# A nanobody against an LprI-like domain from Caulobacter

A lone tryptophan is the only aromatic residue in this mostly helical site, where it lies among acidic side chains, arginines and small hydrophobic patches. The target was a lysozyme inhibitor LprI-like N-terminal domain-containing protein from an unclassified Caulobacter, possibly just one domain of it, and the binder was a nanobody of 124 residues. Every structure and outcome here was computed, and nothing was measured.

Target sequence: MEQVQCFAGSRVAEDARLNRVYKALMARLKPAQRLALRDEQRAWIKDRDAACLPYYDETQYGQQGKVDGEECIIDRTILRANALARIGRR

Starting nanobody: QVKLEESGGGLVQAGGSLRLSCAASERTFIIYNVAWFRQAPGAEREFVAVISSSGSSTYYADSVKGRFTISRDNAKVTVYLQMNNLKREDTAVYFCAVGQVLLPEYFGSAADYWGQGTQVTVSS

Numbering runs sequentially along each chain and follows no antibody scheme. At the start, the nanobody met the target mainly through its CDR3 loop, with Ile31 and Tyr32 of CDR1 alongside. In each round, a script made replacements in the parent, meaning the best design up to that point.

## The surface around Leu79 and Arg80

Round 1 combined Q100D and L102W in CDR3. The nanobody's Gln100 had packed against target Leu79 and Arg80, with a backbone hydrogen bond to Arg80, while its Leu102 had rested on target Glu40 and bonded to it through the backbone. The variant was a much poorer predicted binder than the parent. It could not be placed confidently on the target, and either replacement could have been responsible.

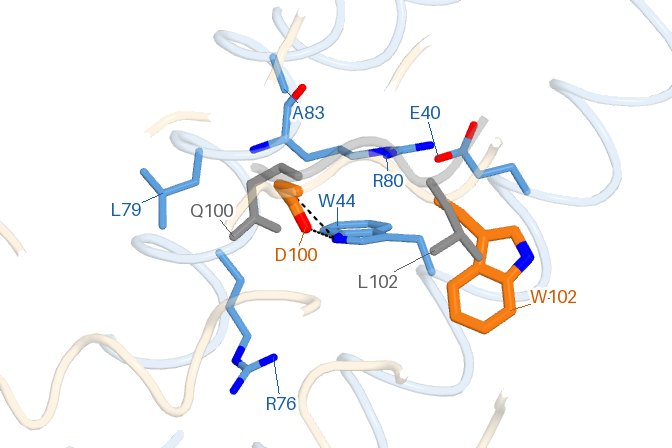
Q100D and L102W near target Glu40, Trp44, Leu79 and Arg80, with old side chains in gray, new ones in orange and target residues in blue. In every panel, a dashed line is a polar contact in that particular model; a bond that most other predictions lack is treated as absent in the text.

Round 2 made Y32F in CDR1, where the tyrosine had leaned on target Leu79. Predicted binding was essentially unchanged, and the parent was kept. Phenylalanine packed on the same leucine, although the nanobody's Val101 lost touch with target Ala83. The hydroxyl apparently added little to this nonpolar contact.

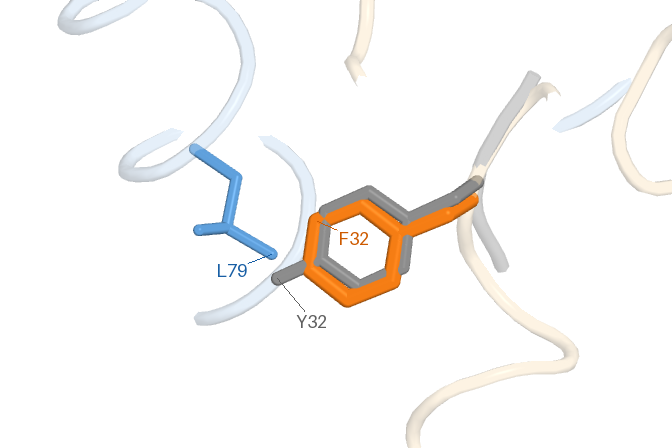
Y32F beside target Leu79.

In round 3, Q100D alone replaced the glutamine lying against target Leu79 and Arg80. This was a large predicted loss, with no reliable binding pose. An acid beside an arginine can look attractive, but aspartate is shorter than glutamine and costly to shield from water. It probably suited this packing role poorly.

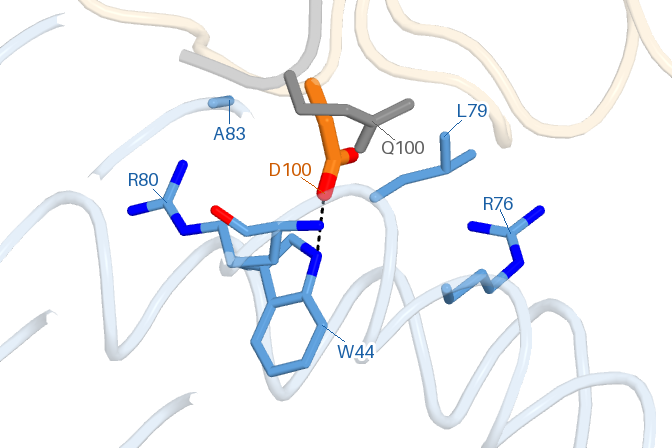
Q100D among target Trp44, Arg76, Leu79, Arg80 and Ala83.

Round 4 paired Q100D with S109Q, changing both that glutamine and a CDR3 serine that had only grazed target Arg86 and Ile87. The design scored far below the parent in predicted binding, and its placement was again uncertain. Since Q100D had done as much alone, little could be learned about position 109.

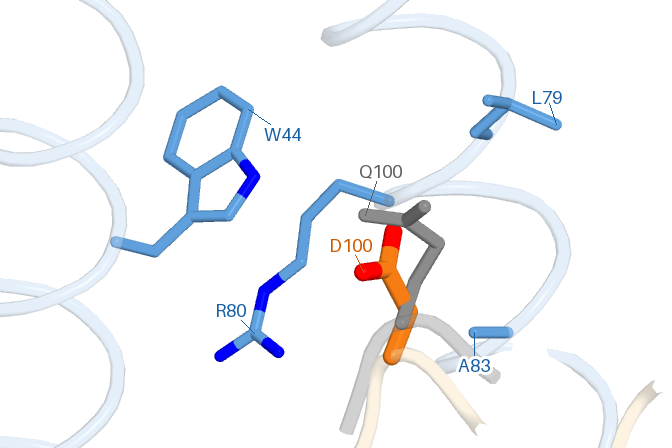
Q100D with target Trp44, Leu79, Arg80 and Ala83.

## CDR3 across the two faces of the site

Round 5 tried L103V. The nanobody's Leu103 had packed on target Ala36 and Leu37, and its backbone had hydrogen-bonded to Glu40. The replacement was predicted to weaken binding, and no dependable pose emerged. Valine is shorter and branches next to the backbone, so it may have failed to reach the hydrophobic patch or disturbed the loop.

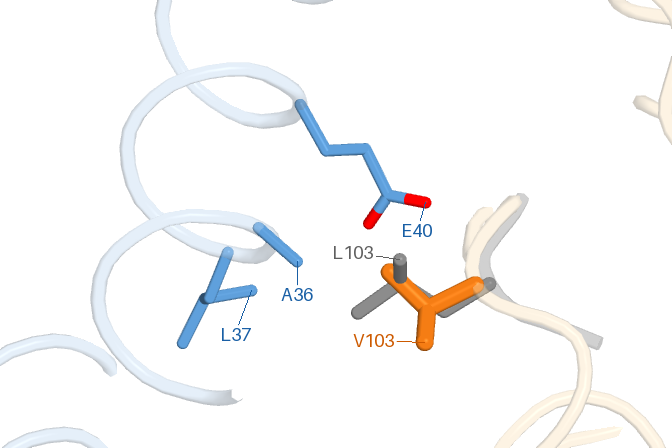
L103V facing target Ala36, Leu37 and Glu40.

Round 6 introduced L102Y and A111Y. Leu102 had lain on target Glu40, whereas Ala111 had merely brushed target Arg86. The result was a poorer predicted binder. Tyr102 kept the packing and backbone bond with Glu40, but Tyr111 found no stable partner. In CDR2, Ser52 and Ser56 gained hydrogen bonds to target Asp47, and Ser53 gained one to Arg76. Meanwhile, Leu103 lost its backbone bond to Glu40 and Ala110 came away from Ala83. The new bonds seemingly did not make up for a less well seated CDR3, though neither tyrosine could be singled out.

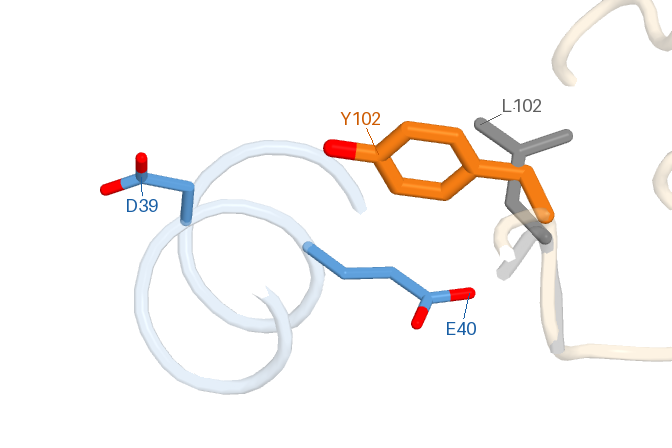
L102Y next to target Asp39 and Glu40.

Y106F and A110P came together in round 7. Tyr106 had packed on target Leu29, Gln33 and Ile87 and hydrogen-bonded to Gln33. Ala110 had sat against target Ala83 and Ile87, with a backbone bond to Arg86. The variant was expected to be a far weaker binder, and it had no trustworthy pose. Proline may have constrained the backbone where it met Arg86, but the loss of the tyrosine hydroxyl was not tested separately.

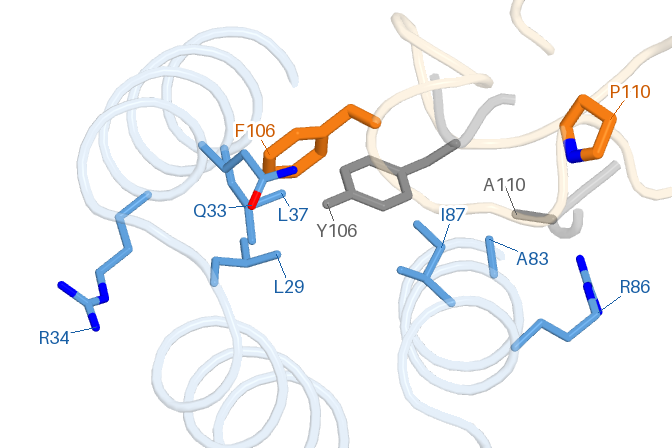
Y106F and A110P laid onto the parent's pose, near target Leu29, Gln33, Ala83, Arg86 and Ile87.

Round 8 used Q100F, putting a ring in place of the glutamine on target Leu79 and Arg80. It was predicted to weaken binding severely, and the nanobody could not be positioned with confidence. Aspartate and phenylalanine both branch earlier than glutamine, which suggested that this spot needed a slender, flexible side chain.

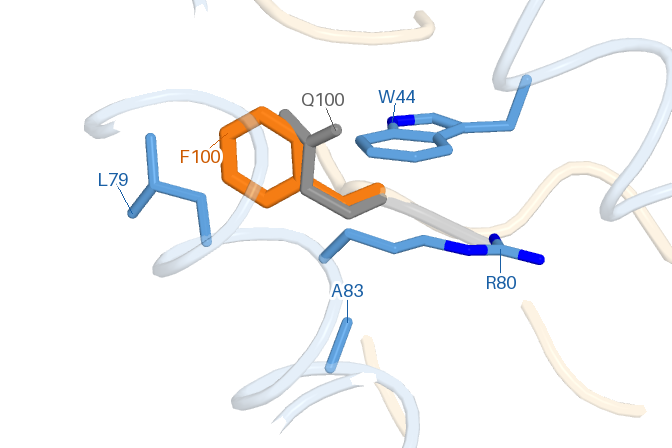
Q100F near target Trp44, Leu79, Arg80 and Ala83.

## Glu40, Arg80 and the rim near Ile87

Round 9 combined L102F, at the leucine on target Glu40, with S109T, at the serine skimming target Arg86 and Ile87. The pair gave a predicted gain, and this design became the parent. Phe102 preserved both the packing and the backbone bond with Glu40, while Thr109 packed on target Arg90. Val101 lost its contact with target Ala83, as did Tyr106 with Leu29. Broader cover over the glutamate or the new contact at the rim might have helped, but the credit could not be divided.

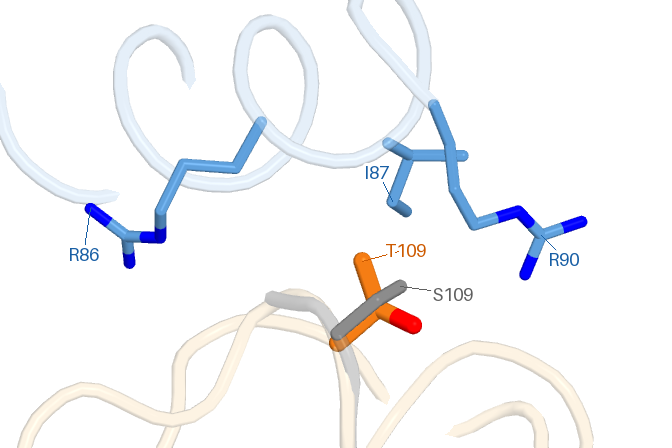
S109T beside target Arg86, Ile87 and Arg90.

Round 10 enlarged the ring resting on target Glu40 with F102W. The variant scored well below the new parent, a large predicted loss. Tryptophan nevertheless made the same contacts with Glu40, and Val101 regained target Ala83, so the contacts did not explain the result. The larger ring may simply have been harder to accommodate.

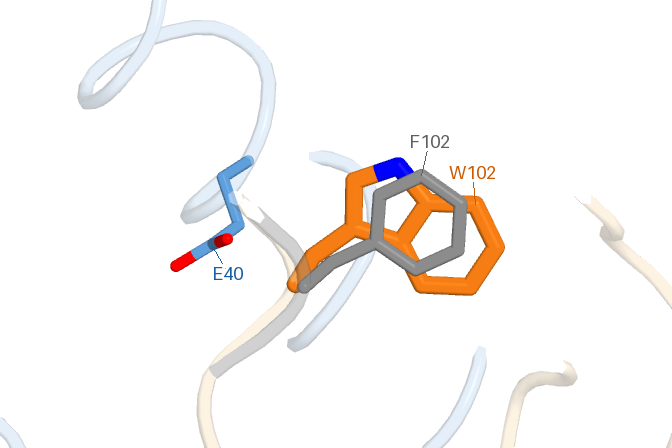
F102W against target Glu40.

Round 11 applied Q100D to this parent, whose glutamine still touched target Leu79 and Arg80. The design was a much poorer predicted binder and lacked a credible pose. The changes at 102 and 109 had evidently not made room for an aspartate.

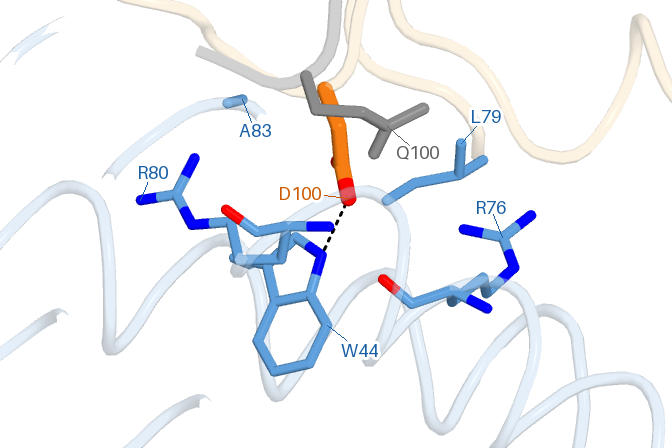
Q100D surrounded by target Trp44, Arg76, Leu79, Arg80 and Ala83.

In round 12, T109Q replaced the threonine that had packed on target Arg90. It was predicted to strengthen binding and was carried forward with Phe102. Gln109 gave up the Arg90 contact and only lightly touched target Arg86, Ile87 and Gly88. These faint contacts did not account for the gain, although a longer polar side chain may have been better able to reach the loop at the end of the target's helix.

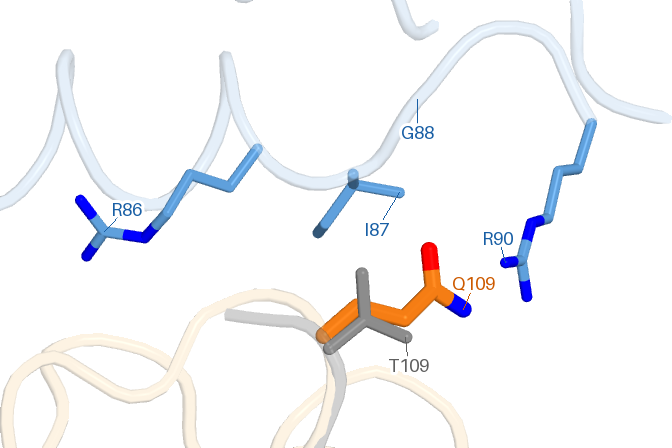
T109Q near target Arg86, Ile87, Gly88 and Arg90.

Round 13 made Q100D in the Gln109 parent, again removing the glutamine from target Leu79 and Arg80. Predicted binding fell steeply, and the pose was unresolved. The intolerance of aspartate thus appeared to be a local matter, independent of the residue at 109.

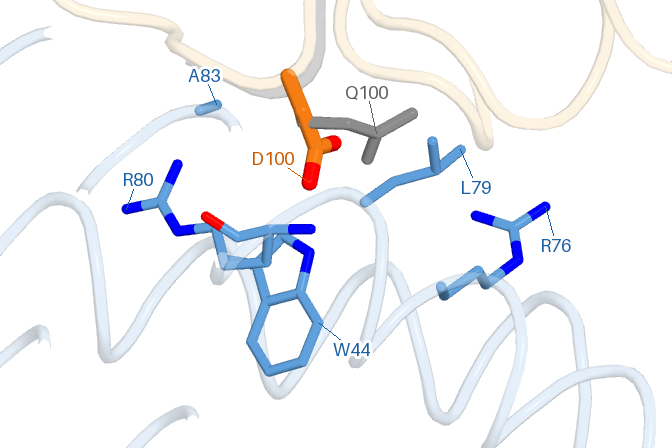
Q100D with target Trp44, Arg76, Leu79, Arg80 and Ala83.

Round 14 joined Q100M to D112L. Gln100 had lain on target Leu79 and Arg80, and the nanobody's Asp112 had formed a salt bridge with target Arg86. This variant was expected to be a much weaker binder. Met100 retained the glutamine's contacts and added target Ala83, but Leu112 made only glancing contact with Leu79 and Arg86. Ala110 also lost its backbone bond to Arg86, while Ser54 gained a hydrogen bond to target Asp47. Losing the hold on Arg86 was the likelier cause, though methionine was never tried alone.

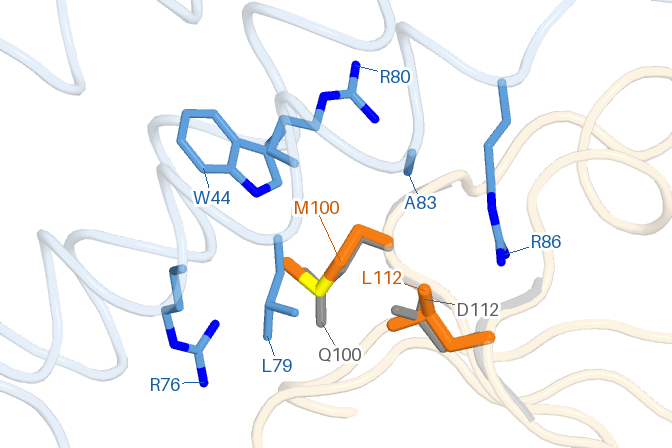
Q100M and D112L near target Trp44, Leu79, Arg80, Ala83 and Arg86.

Round 15 brought F102L and Q109A, shrinking the residue on target Glu40 and the one bordering target Arg86, Ile87 and Gly88. The outcome was a large predicted loss. Leu102 kept the Glu40 contacts, Ala109 just grazed Arg86, and Val101 picked up target Ile87. The smaller side chains may have covered too little surface, but their effects could not be separated.

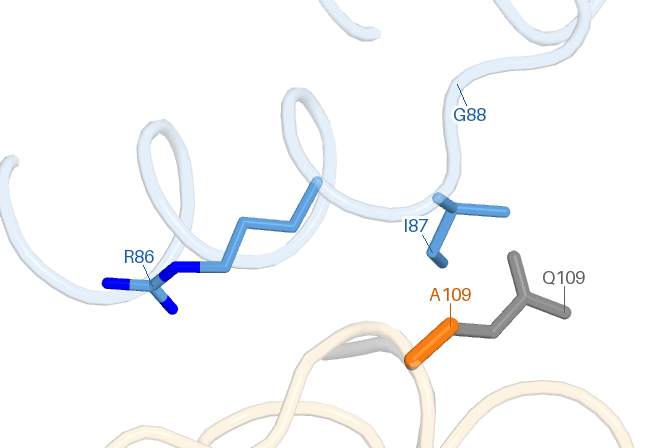
Q109A beside target Arg86, Ile87 and Gly88.

## Asp47 and the patch around Leu29

Round 16 combined S52R in CDR2 with Y106F in CDR3. Ser52 had hardly reached target Asp47, and Tyr106 in this parent had packed only on target Ile87. The variant was a better predicted binder, and both replacements were kept. Arg52 formed salt bridges with target Glu40 and Asp47, while Phe106 packed on Leu29, Gln33 and Ile87. Charge pairing and fuller nonpolar packing were both plausible contributors, and neither was isolated. The tolerance of Phe106 here also pointed to proline as the likelier problem in round 7.

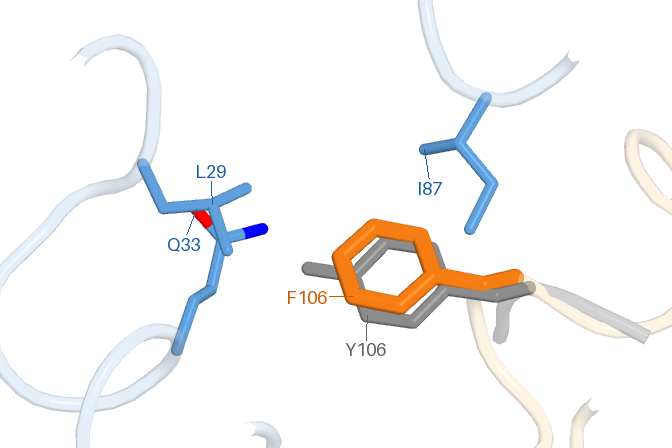
Y106F against target Leu29, Gln33 and Ile87.

## The whole interface

The design from round 16 was the best overall, carrying S52R, L102F, Y106F and S109Q. It was a far better predicted binder than the starting nanobody, with a confidently modelled interface. In this complex, Gln109 packed on target Ile87 and hydrogen-bonded to the backbone of Gly88.

Final nanobody: QVKLEESGGGLVQAGGSLRLSCAASERTFIIYNVAWFRQAPGAEREFVAVIRSSGSSTYYADSVKGRFTISRDNAKVTVYLQMNNLKREDTAVYFCAVGQVFLPEFFGQAADYWGQGTQVTVSS

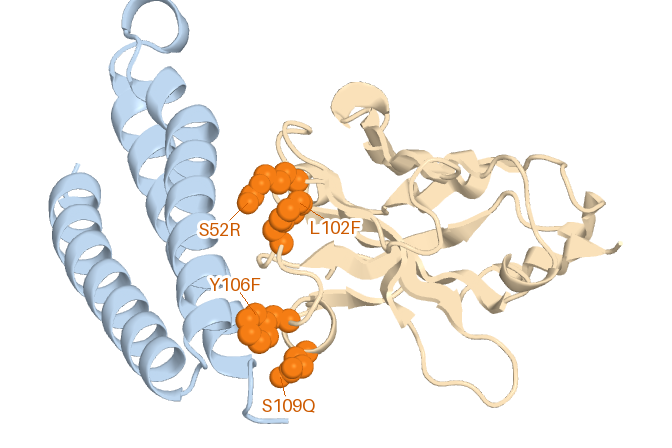
The final complex, with the target in pale blue, the nanobody in pale orange and the side chains that differ from the start as orange spheres.

The predictions favored a CDR3 that combined close packing with backbone hydrogen bonds: Gln100 on target Leu79 and Arg80, Phe102 on Glu40, and a small Ala110 by Ala83, Arg86 and Ile87. The target's nonpolar patches were covered by Ile31 at Leu79, a full-length Leu103 at Ala36 and Leu37, and Phe106 at Leu29 and Ile87. Around these, the favored design offered a long basic residue at 52 for target Glu40 and Asp47, an acid at 112 for Arg86, and a glutamine at 109 for the rim. Position 32 accepted either tyrosine or phenylalanine.

The clearest things to avoid, by prediction, were aspartate or phenylalanine at 100, tryptophan at 102 and valine at 103. Proline at 110, leucine at 112, tyrosines at 102 and 111, and shrinking 102 and 109 together were also disfavored, though only as parts of paired replacements.